The target is a GNAT family acetyltransferase from Bacillota. Its binding site spans helices, strands and loops, and mixes aromatic and aliphatic side chains with charged ones, many of them acidic.

Target sequence: MEDIMIRRFKVEDAKEGSALIKRTLYEVNSKDYEDRFLEDSSIQLSENDLIERAEKNNYYICEENEKIVGIGGIGSYCGKEDEAYIMSVFVLPEYIGKGIGRNIVETLEKDEYALRGNRIEVASSITAVGFYKEMGYRFKNNDSRLNEVEQNYRMEKFLK

The binder is a nanobody with the starting sequence: QVQLQESGGGLVQPGGSLRLSCAASGSISSIFAMGWYRQVPGKERELVATINNPDTTEFADSARGRFTISRGNAKNTVYLQMNNLKPEDTAVYYCWSDGFLGIFPGTWGQGTQVTVSS

The predicted pose of the binder on its target:
């Protein structure tokens, strides 16, 4: 029986959360991205950057036995009151495939940002497209082409 | 934190041209991609053109062939050359920089108005 809990992010989570994102980018996402796209990946992932984003958005962490094993955030899409944007969904490499990502996204979909509107958008990494499809997300405007500039896919889900 | 400053908007007649500029400041070494989105009142913000560090570009269908995106000598400036402008190009144009491969929402400028009217 796993002791897994999802709760709101706190400032004291920032160091461990930042380290989780950095580690997961390099260990998991490097399989789908060339090194030239990942070289600067760690620069914007400071503890302070995460704290600032969590002040403006609702971030959640997933704990197992007091260890942070996953993170995710949600906020307004472009400042709109009726559309949400999911951000920063990461699960530690050794915890992938255990339903943690699903639990995090399901929690985000019940957040006030999601419930006040009818559309959620996410910029999915190449690695995560299959996961978001399983969560019921579809390519925005039915455009399944990789955005070659951003190296991601824009995906969306309508809640109503 | 990255700050974005647009310039170059204005009023132009159909068939005319404008060049938009955007300068980034702050934590600019971490910018991977920059570009332009636009918004017509009452509609959602839409892609116009983006460019990344290896100079890969992406254009909206409505902009392809008429607009060109380029970077300045420093990596912190992006330009949008808009030719053969049409009334439907009228919008507020926002500079955008990525949130690091889409992991974060990205950063937006304050916007610059482009008006195409006879």
């Amino acid at each position: 029986m796993e002791d897994i809990m999802i709760r709101r992010f706190k400032v004291e989570d920032a160091k461990e959360g930042s380290a989780l994102i950095k580690r997961t980018l390099y260990e998991v996402n490097s399989k789908d991205y060339e090194d030239r796209f990942l070289e600067d990946s760690s620069i914007q992932l400071s503890e302070n950057d995460l704290i600032e984003r969590a002040e403006k958005n609702n971030y959640y962490i997933c704990e197992e036995n007091e260890k942070i094993v996953g993170i995710g955030g949600i906020g307004s899409y472009c400042g709109k009151e009726d559309e949400a944007y999911i951000m920063s969904v990461f699960v530690l490499p050794e915890y992938i495939g255990k339903g943690i990502g699903r639990n995090i996204v399901e929690t985000l979909e019940k957040d006030e940002y999601a419930l006040r509107g009818n559309r959620i958008e996410v910029a999915s990494s190449i690695t995560a497209v299959g996961f978001y499809k399983e969560m019921g997300y579809r390519f925005k405007n039915n455009d399944s082409r990789l955005n070659e500039v951003e190296q991601n896919y824009r995906m969306e889900k309508f809640l109503k | 934190q990255v700050q974005l400053q647009e310039s170059g908007g204005g009023l132009v007649q159909p068939g005319g041209s404008l060049r938009l500029s955007c300068a980034a400041s702050g934590s600019i070494s971490s910018i991977f991609a920059m570009g332009w989105y636009r918004q017509v009142p009452g509609k959602e913000r839409e892609l116009v053109a983006t460019i990344n560090n290896p100079d890969t570009t992406e254009f909206a269908d409505s902009a392809r062939g008429r607009f060109t995106i380029s970077r300045g000598n420093a990596k912190n400036t992006v330009y949008l050359q808009m030719n053969n402008l049409k009334p439907e190009d009228t919008a507020v144009y926002y500079c955008w920089s990525d949130g690091f491969l889409g992991i974060f929402p990205g950063t937006w400028g304050q916007g610059t108005q482009v008006t195409v009217s006879s």

Residues are numbered sequentially along each chain, not by an antibody scheme. All structures and binding changes are computed rather than measured. Each variant is built on and compared with the best design so far, called the reference.

T56I, in CDR2, is predicted to improve binding. Threonine rests against target Glu148, while isoleucine keeps that contact and also reaches target Phe37, whose ring probably favors the larger, nonpolar side chain. This variant becomes the reference.

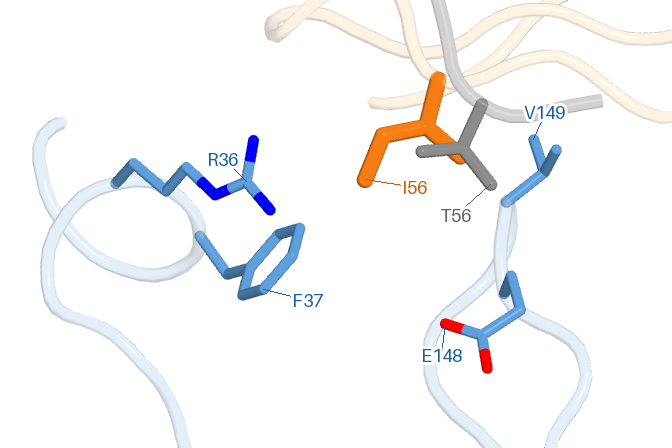
T56I (old side chain gray, new orange) with target Arg36, Phe37, Glu148 and Val149 (blue). Each close-up shows one of several predicted models, with close polar atoms joined by dashes; the discussion ignores those that don't recur across predictions.

Together, the CDR2 replacements T57R and E58V are expected to reduce affinity. Position 57 only grazes target Val149 in either form. Binder Val58 meets Val149 more fully than glutamate does, but binder Leu101 loses its backbone hydrogen bond to target Asn152, which may outweigh the added packing. Neither replacement is kept.

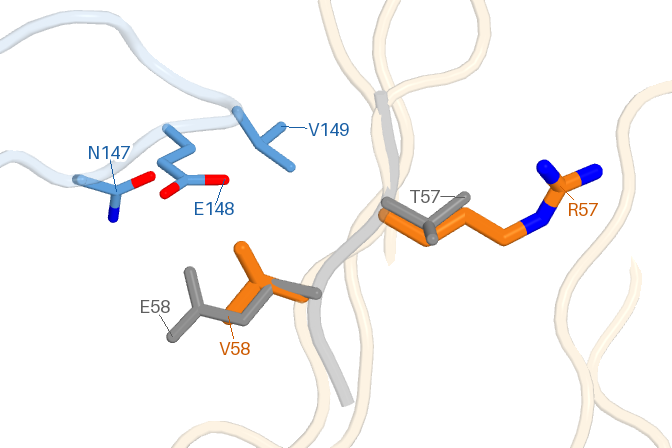
T57R and E58V with target Asn147, Glu148 and Val149.

N52K in CDR2 with G102Y in CDR3 is predicted to impair binding severely and is dropped. In the reference, binder Asn52 hydrogen-bonds to the backbone of target Val149, and the backbone of binder Gly102 to target Tyr85. The variant cannot be placed reliably on the target, so its contacts are unknown. One or both positions may lack room for a large side chain.

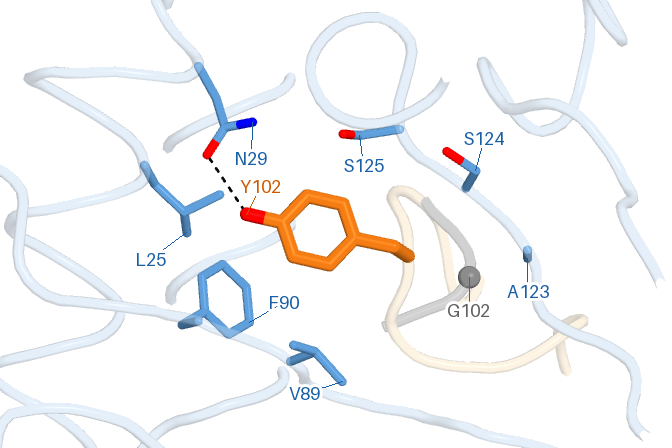
G102Y among target Leu25, Asn29, Phe90, Ala123 and Ser125.

Pairing I56N with E58F is expected to hurt badly. Binder Phe58 lies against target Val149, but binder Asn56 gives up isoleucine's contacts with target Phe37 and Glu148. This fits a nonpolar preference at position 56, although the bulky ring at 58 may share the blame. The reference stands.

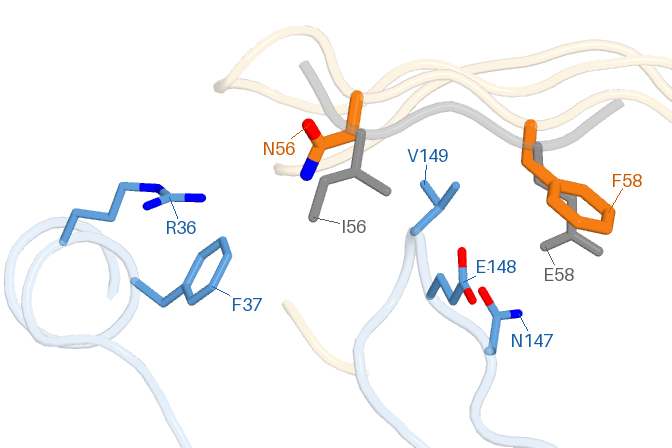
I56N and E58F with target Phe37, Asn147, Glu148 and Val149.

The CDR3 replacement L101M is expected to enhance affinity and is carried forward. Methionine preserves the backbone hydrogen bond to target Asn152 and adds contacts with target Tyr33 and Gln151, plausibly because its flexible chain reaches where branched leucine cannot. Binder Phe32 also picks up target Glu150 and Gln151.

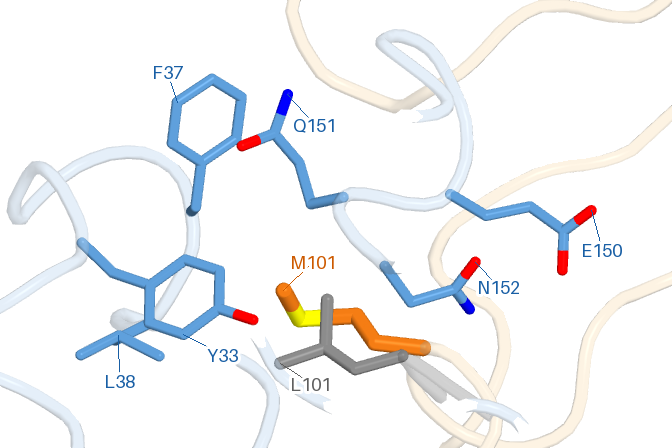
L101M with target Tyr33, Phe37, Gln151 and Asn152.

Predicted binding is essentially unchanged by D98T in CDR3. Aspartate has no stable partner, whereas threonine touches target Glu150. Elsewhere, binder Asn53 gains a hydrogen bond to target Asp40, while binder Phe32 leaves target Glu150 and binder Phe100 leaves target Leu25. Gains and losses appear to cancel, and the variant is set aside.

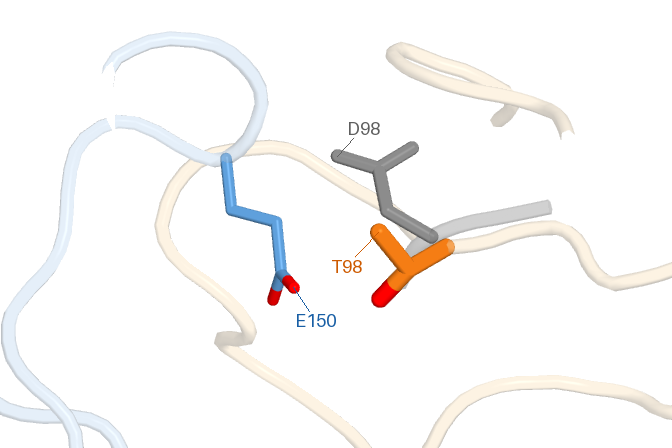
D98T beside target Glu150.

S30T in CDR1 with P54K in CDR2 is predicted to improve binding. Binder Ser30 only skims target Arg53, whereas threonine contacts target Asp49. Binder Pro54 sits against target Arg36 and Phe37; lysine retains Phe37 and forms a salt bridge with target Asp40. Charge pairing is a plausible contributor, though neither replacement is tested alone. Both enter the reference.

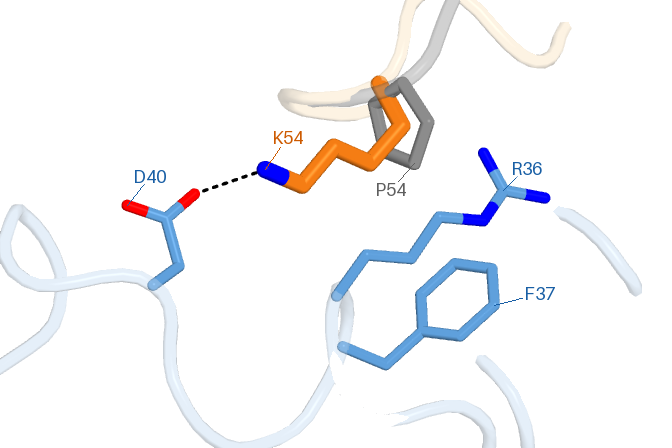
P54K with target Arg36, Phe37 and Asp40.

P105Q, in CDR3, is expected neither to help nor to hurt. Glutamine keeps proline's contacts with target Tyr85 and Met87 and adds hydrogen bonds to target Arg53 and the backbone of target Ser76 and Cys78. However, binder Phe100 loses target Leu25, Gln44 and Leu45, possibly offsetting the gain. The reference keeps proline.

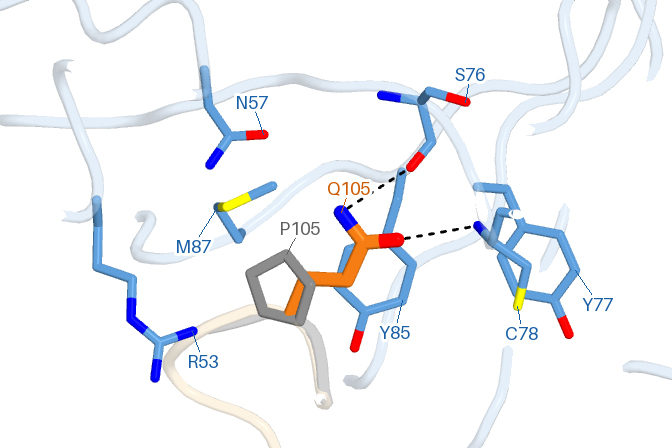
P105Q with target Arg53, Ser76, Cys78, Tyr85 and Met87.

Combining D55G, P105Q and G106P leaves predicted affinity about the same. Position 55, in CDR2, has no lasting target contact either way. Binder Gln105 hydrogen-bonds to target Asn57, and binder Pro106 meets target Tyr85 where glycine is unengaged. Binder Phe100 trades target Leu25, Gln44 and Leu45 for Tyr33 and Phe37, suggesting a rearrangement without net benefit. The variant is not adopted.

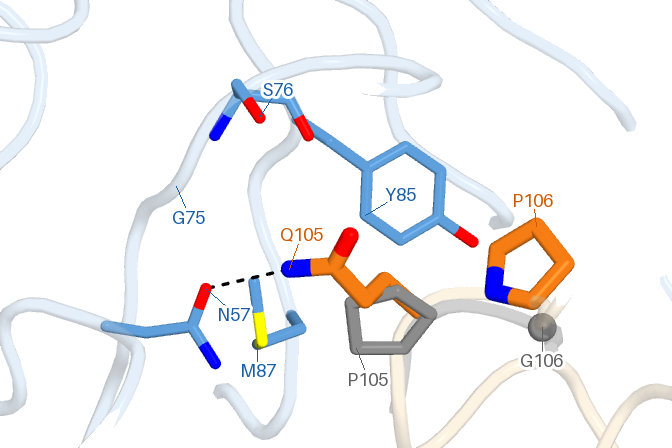
P105Q and G106P with target Asn57, Tyr85 and Met87.

With E58I, P105Q and G106P, little change in binding is predicted. Binder Ile58 settles against target Asn147 and Val149, which glutamate hardly reaches, and binder Gln105 and Pro106 again engage target Asn57 and Tyr85. Possibly balancing this, binder Phe100 loses target Gln44 and Leu45, and binder Met101 loses target Gln151. The reference is retained.

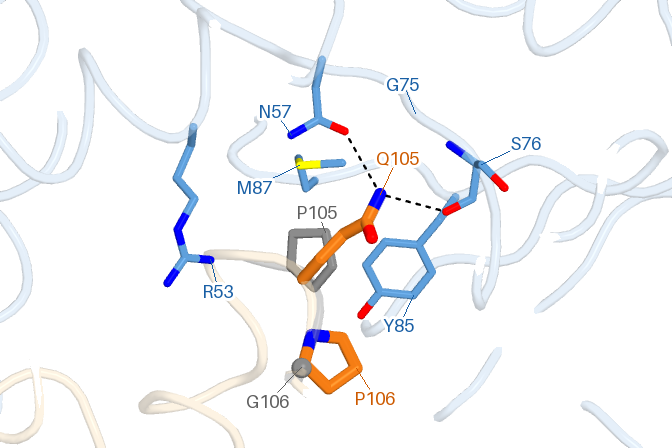
P105Q and G106P with target Arg53, Asn57, Ser76 and Tyr85.

E58I, D98T and P105Q together are expected to enhance affinity and form the new reference. Binder Ile58 contacts target Asn147 and Val149, binder Thr98 meets target Glu150, and binder Gln105 hydrogen-bonds to the backbone of target Ser76 and Cys78. Removing negative charges near the target's acidic loop may help. Each replacement has already appeared in a neutral variant, so the benefit seems to depend on the combination.

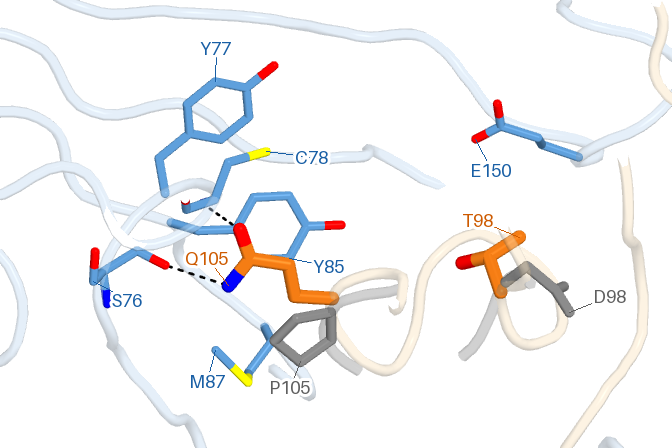
P105Q and D98T with target Ser76, Cys78, Tyr85 and Glu150.

F32W in CDR1 with T98K is predicted to impair binding, and neither is kept. Tryptophan retains target Phe37 and Asp40 and bonds to the backbone of target Val149, but loses target Gln151. Lysine forms a salt bridge with target Glu150 yet sits near the positive target Arg154. That repulsion, and a lost hydrogen bond between binder Met101 and target Asn152, may outweigh the gains.

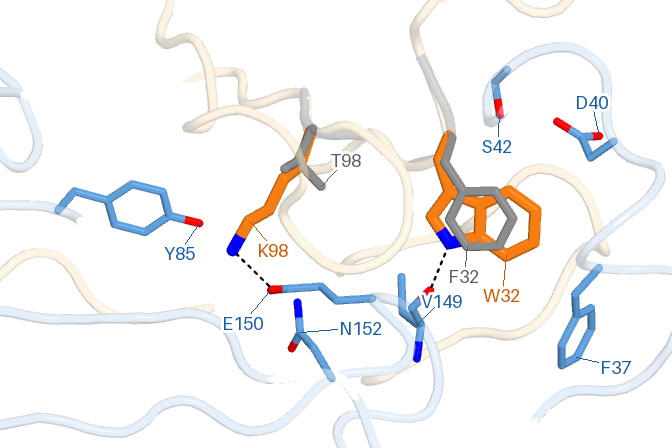
F32W and T98K with target Phe37, Asp40, Val149 and Glu150.

For T50V, F104V and Q105M together, sharply reduced affinity is expected. Position 50, in CDR2, still touches target Val149. In CDR3, the smaller Val104 keeps target Arg53 but loses target Leu45, and methionine cannot make glutamine's hydrogen bonds to the target backbone. Either loss could matter, and the variant is discarded.

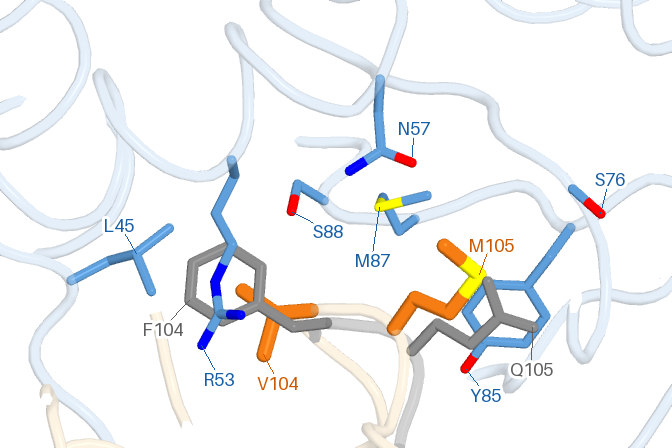
F104V and Q105M with target Leu45, Arg53, Ser76 and Tyr85.

S27F, in CDR1, is expected to hurt and is rejected. Serine's hydrogen bond to target Glu52 gives way to a ring lying against target Asp49 and Glu52. These carboxylates probably prefer a hydroxyl partner to a nonpolar cover.

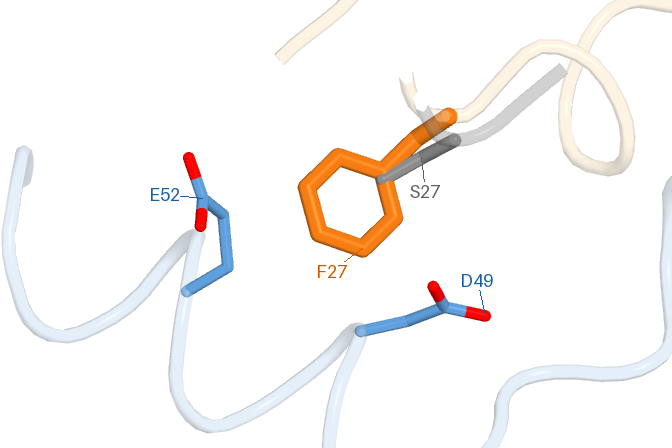
S27F beside target Asp49 and Glu52.

F104P is predicted to impair binding greatly, so phenylalanine stays. Its ring spans target Leu45 and Arg53, whereas proline only brushes Arg53, and binder Ser27 also loses its bond to target Glu52. As with the valine-containing variant, lost bulk is a likely cause, although proline may also distort CDR3.

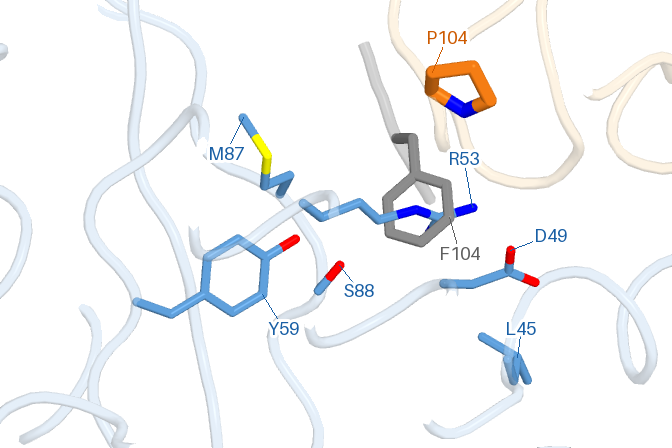
F104P with target Leu45, Asp49, Arg53 and Tyr59.

The best design carries S30T, P54K, T56I, E58I, D98T, L101M and P105Q. It is predicted to bind far better than the starting nanobody, with a confidently modelled interface.

Final sequence: QVQLQESGGGLVQPGGSLRLSCAASGSISTIFAMGWYRQVPGKERELVATINNKDITIFADSARGRFTISRGNAKNTVYLQMNNLKPEDTAVYYCWSTGFMGIFQGTWGQGTQVTVSS

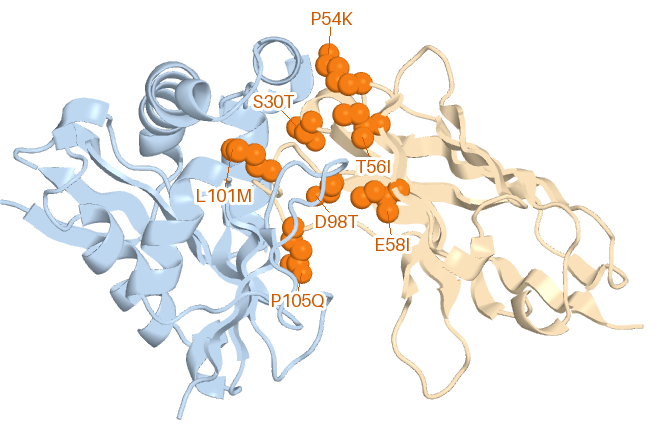
The final complex, with the target pale blue, the binder pale orange and side chains that differ from the start as orange spheres.

The predictions favor an interface carried mainly by CDR2 and CDR3. In CDR2, they favor isoleucines at 56 and 58 against target Phe37 and Val149, a positive residue at 54 near target Asp40, and Asn52 bonded to the target backbone. In CDR3, they favor flexible Met101, small Gly102 and a large nonpolar side chain at 104 against target Leu45, while the unvaried binder Ile103 pairs with the backbone of target Ser88. Uncharged Thr98 and hydrogen-bonding Gln105 are favored in combination with binder Ile58. The predictions argue against shrinking position 104, enlarging 52 and 102 together, or replacing binder Ser27 with a nonpolar ring. Less certainly, they also disfavor a polar residue at 56 and a positive charge at 98 beside target Arg154.